The starting design is a 120-residue nanobody (VHH) that the predictions cannot place with any confidence on its target, a DNA-binding MarR family transcriptional regulator from Actinokineospora. All the structures and binding effects here are computed, not measured.

Target sequence: MTHPFNGLAIGDAAKATRALLDRLLDENATTFPEWVTLFYLAETDVPESELVTRLDARFKEGRGAEVVDSLTRAELITAGVSLTETGRARHQRISGGIDRIAERLYGDLPAADRETAGRLLALVTARAEAALAA

Starting nanobody: QVQLVESGGGLVQAGGSLRLSCAASGSKSPFNEMGWYRQAPGKQRELVAAIDSDGSTNYGDFVKGRFTISRGNAKNTVYLQMNSLSVEDTAVYYCAAILSRFGEVNLEYWGQGTQVTVSS

Backbone model:
């Protein structure tokens, strides 16, 4: 059995690992855009206008306003877009789940193999981006 | 809120050196990666150098050993030592910082840029 390093392999790993995150998020009644927002607010203090701009750029125009409304209705953020006690608890639960997933997937992989894989993925990404710019 | 402040740019003669500095503030966690990108007029922004939280570095092919990225003691400051500069290095140099998390969450922050001009 061979294990080629190619687009199919990269895609399969991305799809499988994303499915674990999606299941974790679903178990916590949280969409992916909502999770991104909770992570952002846990890491930085940011005005609503900047938050909306970043969410719109990452997802689509209008998504930021939708996510802020949803998190506010769920009482996960205040009107000032700060995490509530419930919002922080949701972020911590999801973060803990993410940490457990990461340990299961990567925790016993040899450091040299992880370093090589990461370097190669970064190289391929940079080459693809350069080709798109040409 | 996160802010990245570049300094150290300016005008220099070909063959000369410059040292760029970038200080990041406003993040509750250390950045997973910090680095330098550059953009010359009419060209795409390109990687110059990056350094991650464990000290591993990555350089653009055009660097050819001339530039060195390093991290300050606080780990929210990075430096770019630029030696043997040529006219082709003329560009706006941007500091970048990345917070990332499993599950494909990358928060990218960019400085306003500092101009580096190399005269022949």
């Amino acid at each position: 059995m061979t294990h080629p390093f190619n687009g199919l392999a990269i895609g399969d790993a991305a799809k499988a690992t994303r499915a674990l995150l999606d299941r974790l998020l679903d178990e916590n009644a949280t969409t992916f855009p909502e999770w991104v927002t909770l992570f952002y607010l846990a890491e930085t203090d940011v005005p609503e206008s900047e938050l909306v701009t970043r969410l719109d750029a990452r997802f689509k125009e209008g998504r930021g306003a939708e996510v802020v409304d949803s998190l506010t209705r769920a009482e996960l953020i205040t009107a000032g877009v700060s995490l509530t006690e419930t919002g922080r608890a949701r972020h911590q639960r999801i973060s803990g789940g993410i940490d457990r997933i990461a340990e299961r997937l990567y925790g016993d992989l040899p450091a040299a193999d992880r370093e090589t894989a990461g370097r190669l993925l970064a190289l391929v990404t940079a080459r693809a981006e350069a080709a798109l710019a040409a | 809120q996160v802010q990245l402040v570049e300094s150290g740019g300016g005008l220099v003669q070909a063959g000369g050196s410059l040292r760029l500095s970038c200080a990041a503030s406003g993040s509750k966690s250390p950045f997973n990666e910090m680095g330098w990108y550059r953009q010359a007029p009419g060209k795409q922004r390109e990687l110059v150098a990056a350094i991650d939280s464990d000290g591993s570095t990555n350089y653009g092919d055009f660097v050819k050993g001339r530039f060195t990225i390093s991290r300050g003691n606080a780990k929210n400051t990075v430096y770019l030592q630029m030696n043997s500069l040529s006219v082709e290095d003329t560009a706006v140099y941007y500091c970048a910082a990345i917070l990332s998390r499993f599950g494909e969450v990358n928060l990218e922050y960019w400085g306003q840029g500092t101009q580096v001009t190399v005269s022949s």

Residues are numbered sequentially along each chain, not by an antibody scheme. Each design is made from the best one so far, the parent, and compared with it.

## Design 1: S29T and V105M

S29T adds a methyl group in CDR1, and V105M lengthens a hydrophobic side chain in CDR3. Neither original residue has contacts that can be trusted. Evaluated together, the changes hurt predicted binding. The nanobody still has no clear position, so there are no contacts to explain why.

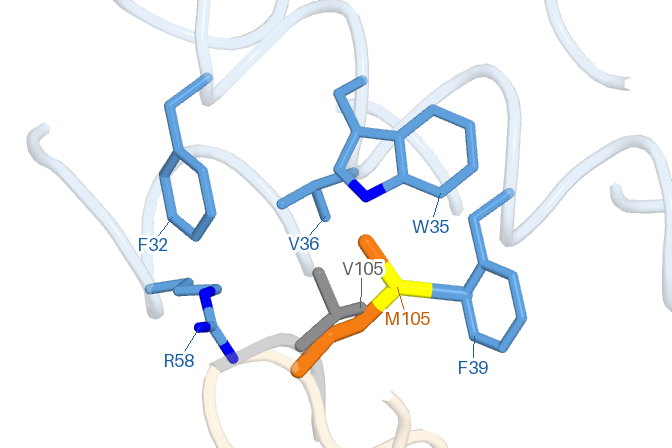
V105M with target Phe32, Trp35, Val36, Phe39 and Arg58, showing the old side chain in gray, the new one in orange and target residues in blue. Here and below, any dashes link polar atoms that lie close in one sampled model; the discussion ignores those that don't recur across predictions.

## Design 2: S27R and N106T

S27R in CDR1 and N106T in CDR3 replace two small polar residues whose partners are likewise unknown. The predicted effect on binding is a probable impairment. Placement remains uncertain, and the starting design stays the parent.

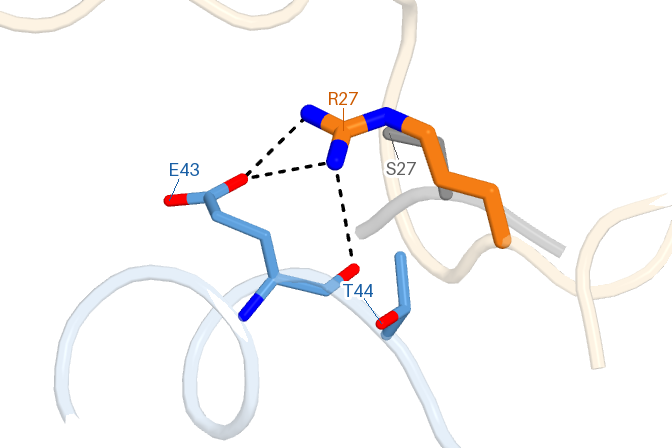
S27R beside target Glu43 and Thr44.

## Design 3: N106Y

N106Y swaps the same unplaced asparagine for an aromatic residue. It renders the binder more potent in the prediction, and this design becomes the parent. The nanobody now has a defined pose, with its Tyr106 lying against target Arg58 and hydrogen bonding to it through the backbone. The ring probably offers a broad packing surface that asparagine and threonine lack.

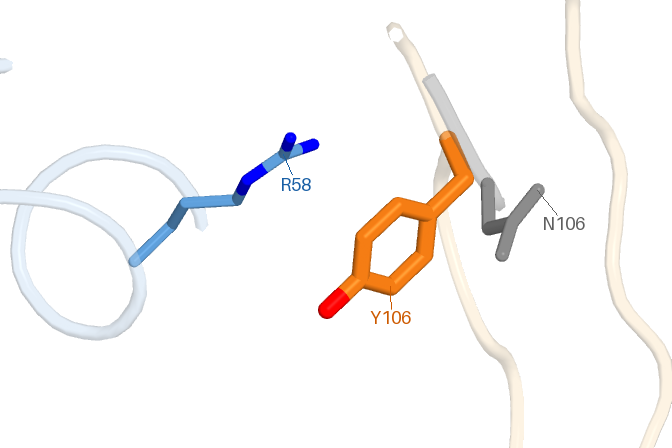
N106Y beside target Arg58.

## Design 4: E104A and L107M

E104A and L107M both fall in CDR3, where Glu104 rests against target Arg18 and Leu21, and Leu107 against target Tyr40. Computed binding suffers. Ala104 now touches target Phe32 and makes a backbone hydrogen bond to Arg58, while Met107 reaches target Phe39, Tyr40 and Arg54. Giving up the Arg18 and Leu21 patch may be the cost, though either change could be responsible.

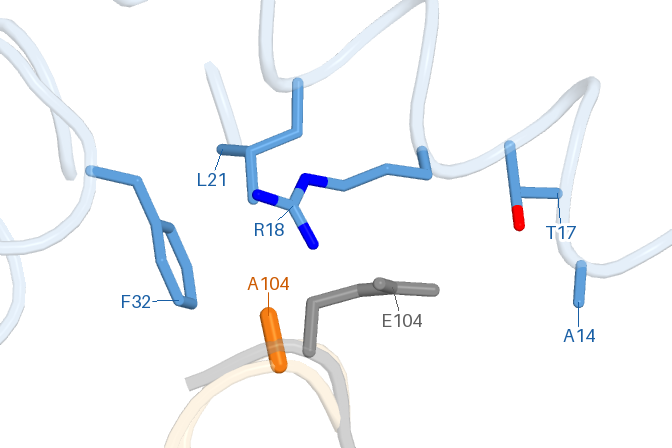
E104A with target Ala14, Thr17, Arg18, Leu21 and Phe32.

## Design 5: R101S and V105E

R101S replaces a CDR3 arginine that lies along target Phe39, Ser95 and Ile98, hydrogen bonds to the Ser95 backbone and forms a salt bridge with Asp99. V105E replaces a valine nestled among target Phe32, Trp35, Val36 and Phe39. The prediction is a large impairment, and the defined pose disappears. Losing a salt bridge and putting a carboxylate in a hydrophobic patch are both plausible causes.

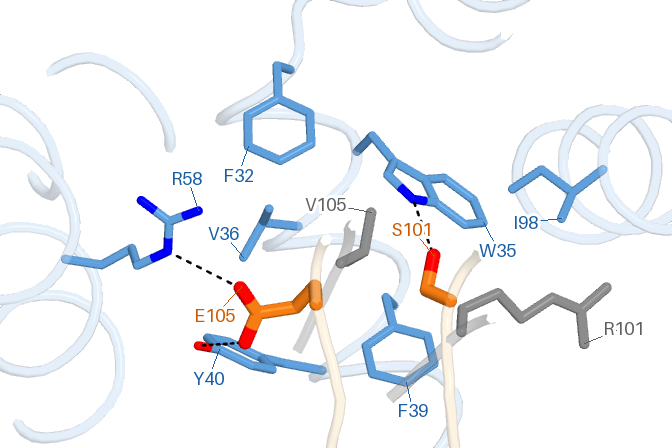
V105E and R101S with target residues including Phe32, Trp35, Val36, Phe39 and Ile98.

## Design 6: S29I and R101Y

S29I changes a serine that hydrogen bonds to target Glu43 through both side chain and backbone, and R101Y changes the arginine paired with target Asp99. The binder comes out far less potent in the prediction and can no longer be placed reliably. Isoleucine has no hydroxyl and tyrosine no positive charge, so polar anchors in both loops probably weaken at once.

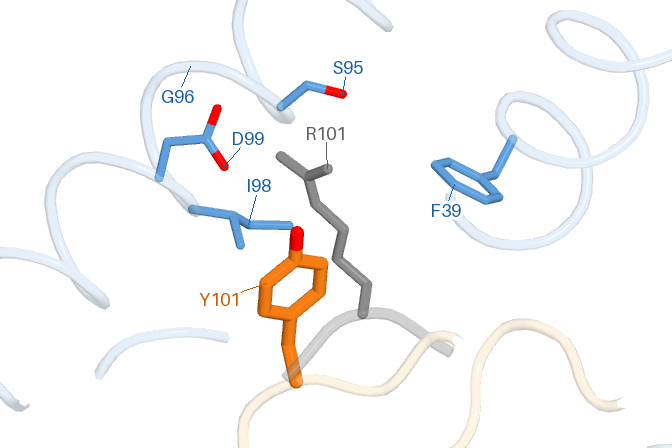
R101Y with target Phe39, Ser95, Gly96, Ile98 and Asp99.

## Design 7: R101Q and E104R

R101Q neutralizes the partner of target Asp99, and E104R reverses the charge next to target Arg18 and Leu21. Together they badly hurt modelled binding. No dependable pose remains to inspect, but glutamine cannot keep the salt bridge, and the new arginine may be repelled by target Arg18.

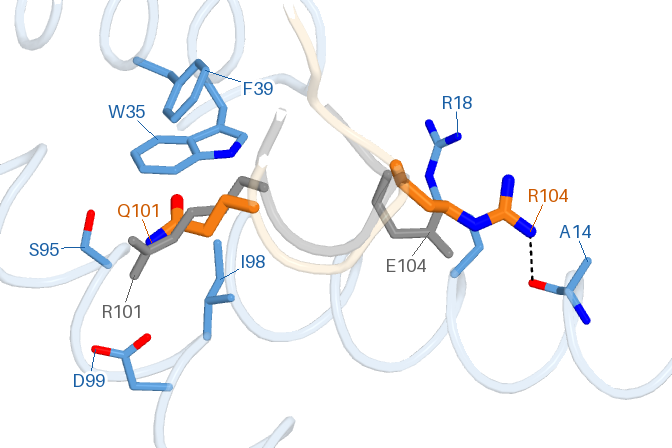
E104R and R101Q with target residues including Arg18, Phe39, Ser95 and Asp99.

## Design 8: L99I and S100R

L99I reshapes a CDR3 leucine that contacts target Phe39 and Glu43, while S100R enlarges a serine that only grazes Phe39. The computed verdict is a probable impairment, and the pose becomes uncertain. Branching nearer the backbone or the bulk of arginine could disturb how the loop meets the target helix.

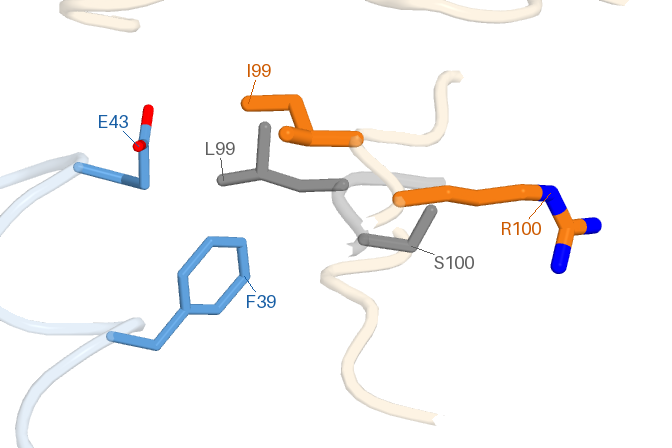
L99I and S100R beside target Phe39 and Glu43.

## Design 9: L99W and Y109L

L99W enlarges that same leucine, and Y109L removes a CDR3 ring that leans on target Arg54. The pair leaves the binder with far lower predicted potency and no settled position. Tryptophan may be too big for the site, or leucine may be a poor substitute for a flat ring against arginine.

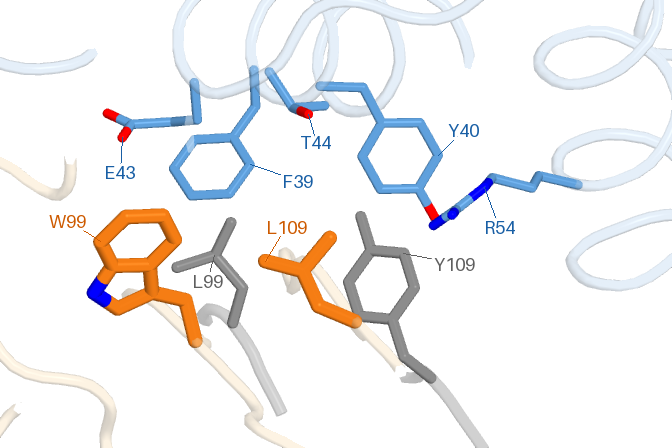
L99W and Y109L with target Phe39, Tyr40, Glu43, Thr44 and Arg54.

## Design 10: K28R and R101K

K28R and R101K both conserve a positive charge. In CDR1, Lys28 touches target Glu43, shares a backbone hydrogen bond with it and forms a salt bridge with Asp45. In CDR3, Arg101 pairs with target Asp99. The swaps help predicted binding, and both are carried forward.

Arg28 keeps the lysine's contacts, adds hydrogen bonds to the backbone of target Ala42 and Glu43, and rests against Thr44. Lys101 retains the packing and the salt bridge, and binder Phe102 picks up target Leu105. Arginine's extra hydrogen bond donors at position 28 are a likely reason for the gain, although the changes are not tested separately.

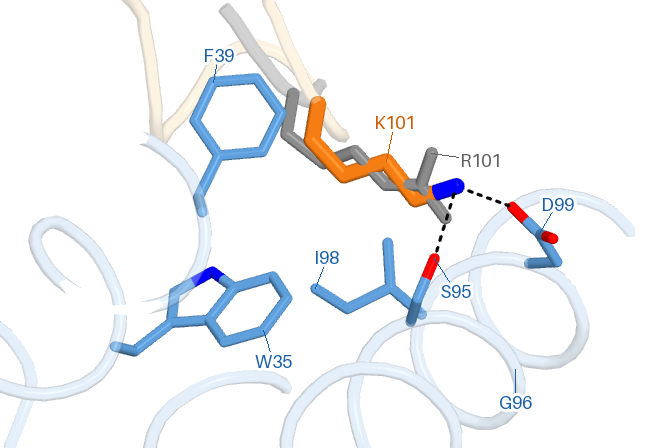
R101K with target residues including Phe39, Ser95, Ile98 and Asp99.

## Design 11: F102G and E104W

F102G removes a CDR3 ring that contacts target Thr17, Leu21, Ile98, Ile101 and Leu105. E104W replaces a glutamate that, in this parent, lies against target Arg18 and Leu21 and forms a salt bridge with Arg18. The prediction is a probable improvement, making this the new parent.

Trp104 covers target Thr17, Arg18 and Leu21 and keeps a backbone hydrogen bond to Arg58, while Gly102 only brushes target Ile98. Binder Leu99 loses target Glu43, and binder Tyr106 loses target Arg58. The tryptophan seems to take over part of the phenylalanine's hydrophobic site, perhaps with glycine making room, so the changes may depend on each other.

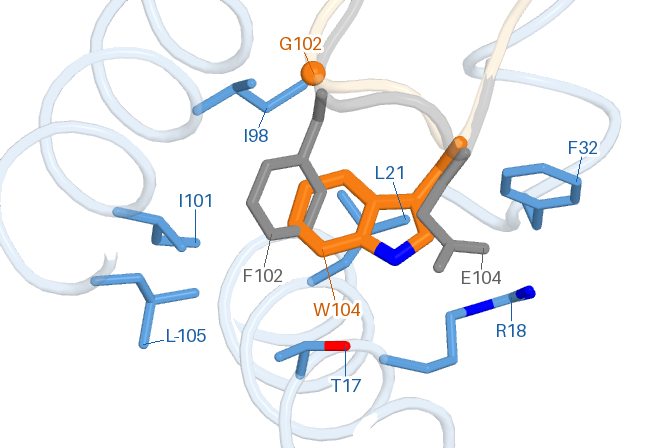
E104W and F102G with target residues including Thr17, Arg18, Leu21, Ile98 and Ile101.

## Design 12: S53N

S53N changes a CDR2 serine that has no lasting contact with the target. It makes the binder neither clearly more nor less potent in the prediction, and the parent stays. The asparagine finds no steady partner either, which probably explains the indifference.

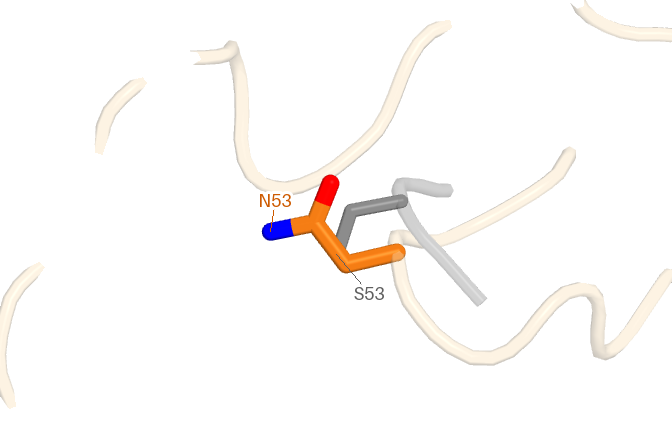
S53N, with no target residue near enough to draw.

## Design 13: I98P

I98P replaces the binder's own Ile98, an early CDR3 residue without a steady target contact. It severely hurts computed binding. Proline makes no steady contact either, but the rest of the loop is affected: Leu99 trades target Phe39 for Glu43, Trp104 loses its backbone bond to target Arg58, and Tyr109 leaves target Arg54. Binder Arg28 also ends up near the like charge of target Arg88. Proline's restricted backbone may reposition the loop in this parent.

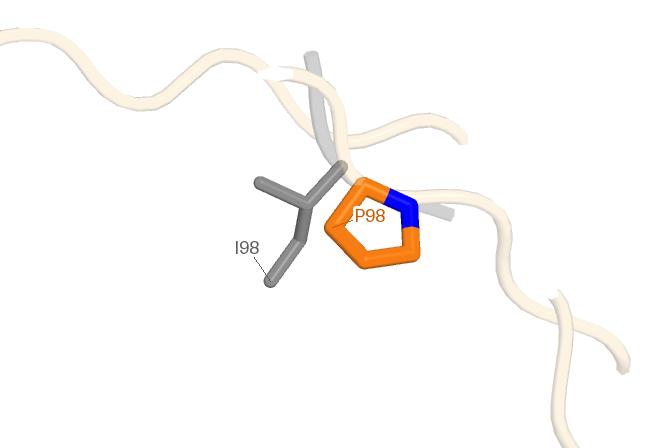
I98P, with no target residue close enough to show.

## Design 14: R28M

R28M replaces the arginine that now hydrogen bonds to the backbone of target Leu41, Ala42 and Thr44 and pairs with Asp45. The expected effect on binding is a probable impairment. Met28 keeps only the packing and backbone bond with target Glu43, while binder Leu107 gains target Arg54. This single change suggests that a long side chain is not enough here without the charged, hydrogen-bonding tip.

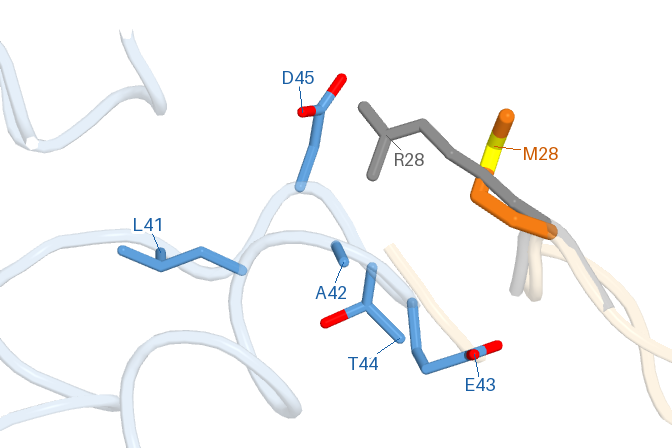
R28M with target Leu41, Ala42, Glu43, Thr44 and Asp45.

## Design 15: N32S, I98P and E108V

N32S in CDR1 is combined with I98P and E108V in CDR3. Binder Asn32 and Ile98 have no steady target partners, and Glu108 makes a backbone hydrogen bond to target Arg54. The combination renders the binder far more potent in the prediction, and all three changes are carried forward.

Ser32 and Pro98 make no lasting contact, and Val108 only skims target Arg54. The gains appear elsewhere: the backbones of binder Gln1 and Gly26 hydrogen bond to target Thr44, and binder Ser27 bonds to target Glu43. Meanwhile Arg28 loses its bond to the target's Thr44 backbone, Lys101 leaves target Trp35, and Trp104 leaves target Arg18. The benefit is probably indirect, through loop shape. Since I98P alone is strongly unfavorable, one or both companion changes appear to offset or alter its effect.

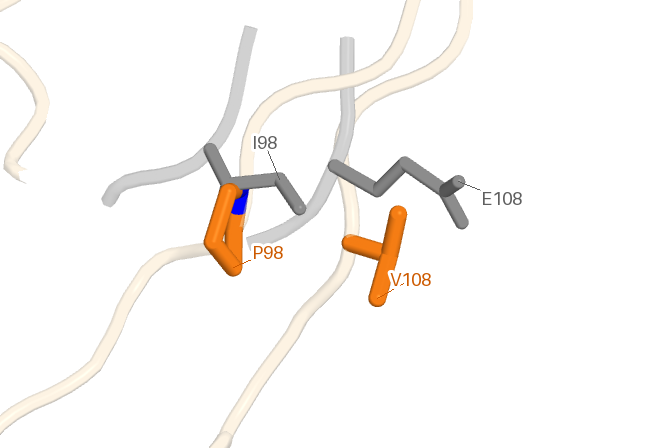
E108V and I98P, with no target residue near enough to draw.

## Design 16: S27K

S27K puts a lysine in place of the serine that hydrogen bonds to target Glu43. Predicted binding falls sharply. Lys27 forms a salt bridge with target Glu43 and touches Thr44, and some earlier contacts return elsewhere. However, binder Gln1 and Gly26 lose their backbone bonds to target Thr44, as binder Ser29 does with target Glu43. The longer side chain probably disrupts a close-fitting network that is worth more than the new charge pair.

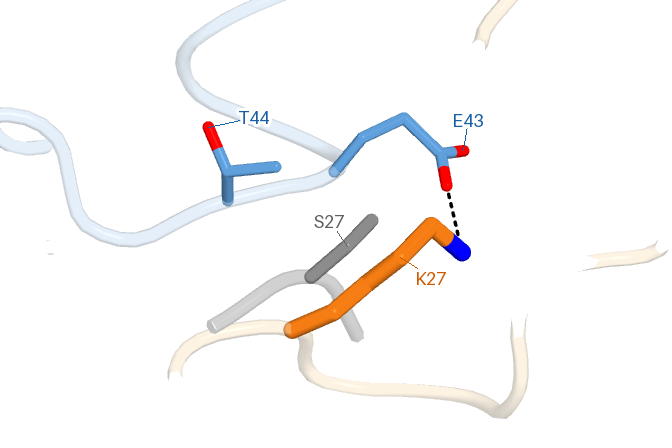
S27K beside target Glu43 and Thr44.

## Design 17: R28M, K101Y and Y106M

R28M and K101Y replace the partners of target Asp45 and Asp99. Y106M replaces a tyrosine that by now sits among target Phe32, Trp35, Val36 and Phe39 and again has a backbone bond to Arg58. The computed result is a large impairment.

Met28 has no steady contact, and binder Gln1, Val2 and Gly26 lose contacts with the target loop at Thr44 and Asp45. Tyr101 keeps the packing but offers target Asp99 only a hydrogen bond, while Met106 retains the tyrosine's partners. Scattered new contacts do not compensate. The lost salt bridges are likely contributors, though the three effects cannot be separated.

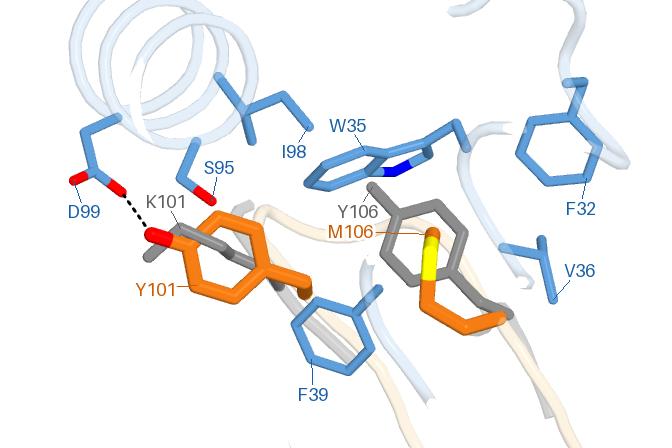
Y106M and K101Y with target Phe32, Trp35, Val36, Phe39, Ser95, Ile98 and Asp99.

## What the predictions favor

Design 15 is the best overall, with a confidently modelled interface and far better predicted binding than the start. It carries K28R, N32S, I98P, R101K, F102G, E104W, N106Y and E108V.

Its sequence: QVQLVESGGGLVQAGGSLRLSCAASGSRSPFSEMGWYRQAPGKQRELVAAIDSDGSTNYGDFVKGRFTISRGNAKNTVYLQMNSLSVEDTAVYYCAAPLSKGGWVYLVYWGQGTQVTVSS

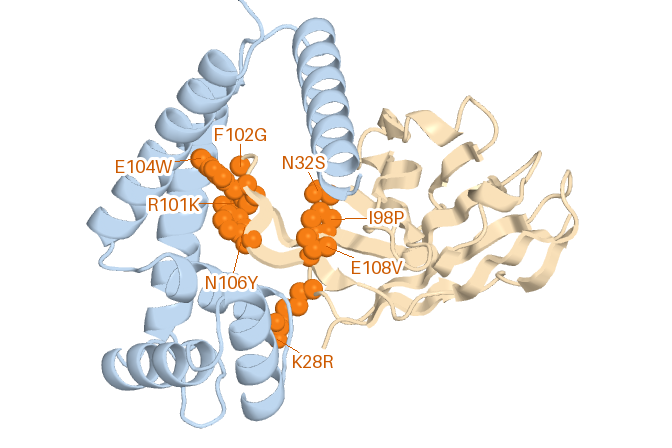
The whole final complex, with the target in pale blue, the binder in pale orange and side chains that differ from the start as orange spheres.

Along target Leu41 to Asp45, the predictions favor a close polar fit from CDR1 and the binder's N-terminus. That means arginine at binder position 28, bonding to the target backbone and pairing with Asp45, flanked by serines at 27 and 29 that hydrogen bond to target Glu43.

In CDR3, they favor a positive charge at 101 facing target Asp99, with hydrophobic and aromatic residues around it. Trp104, introduced together with Gly102, covers target Thr17, Leu21, Ile98 and Ile101. Tyr106 occupies the target patch of Phe32, Trp35, Val36 and Phe39, where binder Val105 sits in an earlier parent. Binder Leu99, Leu107 and Tyr109 gather around target Tyr40, with the latter two also reaching Arg54.

The predictions argue against methionine at binder position 28, lysine at 27, and proline at 98 without its companion changes. Designs that neutralize 101, put an acid at 105 or replace Leu99 also fare worse, although each carries other changes too. The favored binder keeps its salt bridges to target Asp45 and Asp99, covers the hydrophobic helix surfaces and leaves the backbone hydrogen bonds around target Glu43 and Thr44 undisturbed.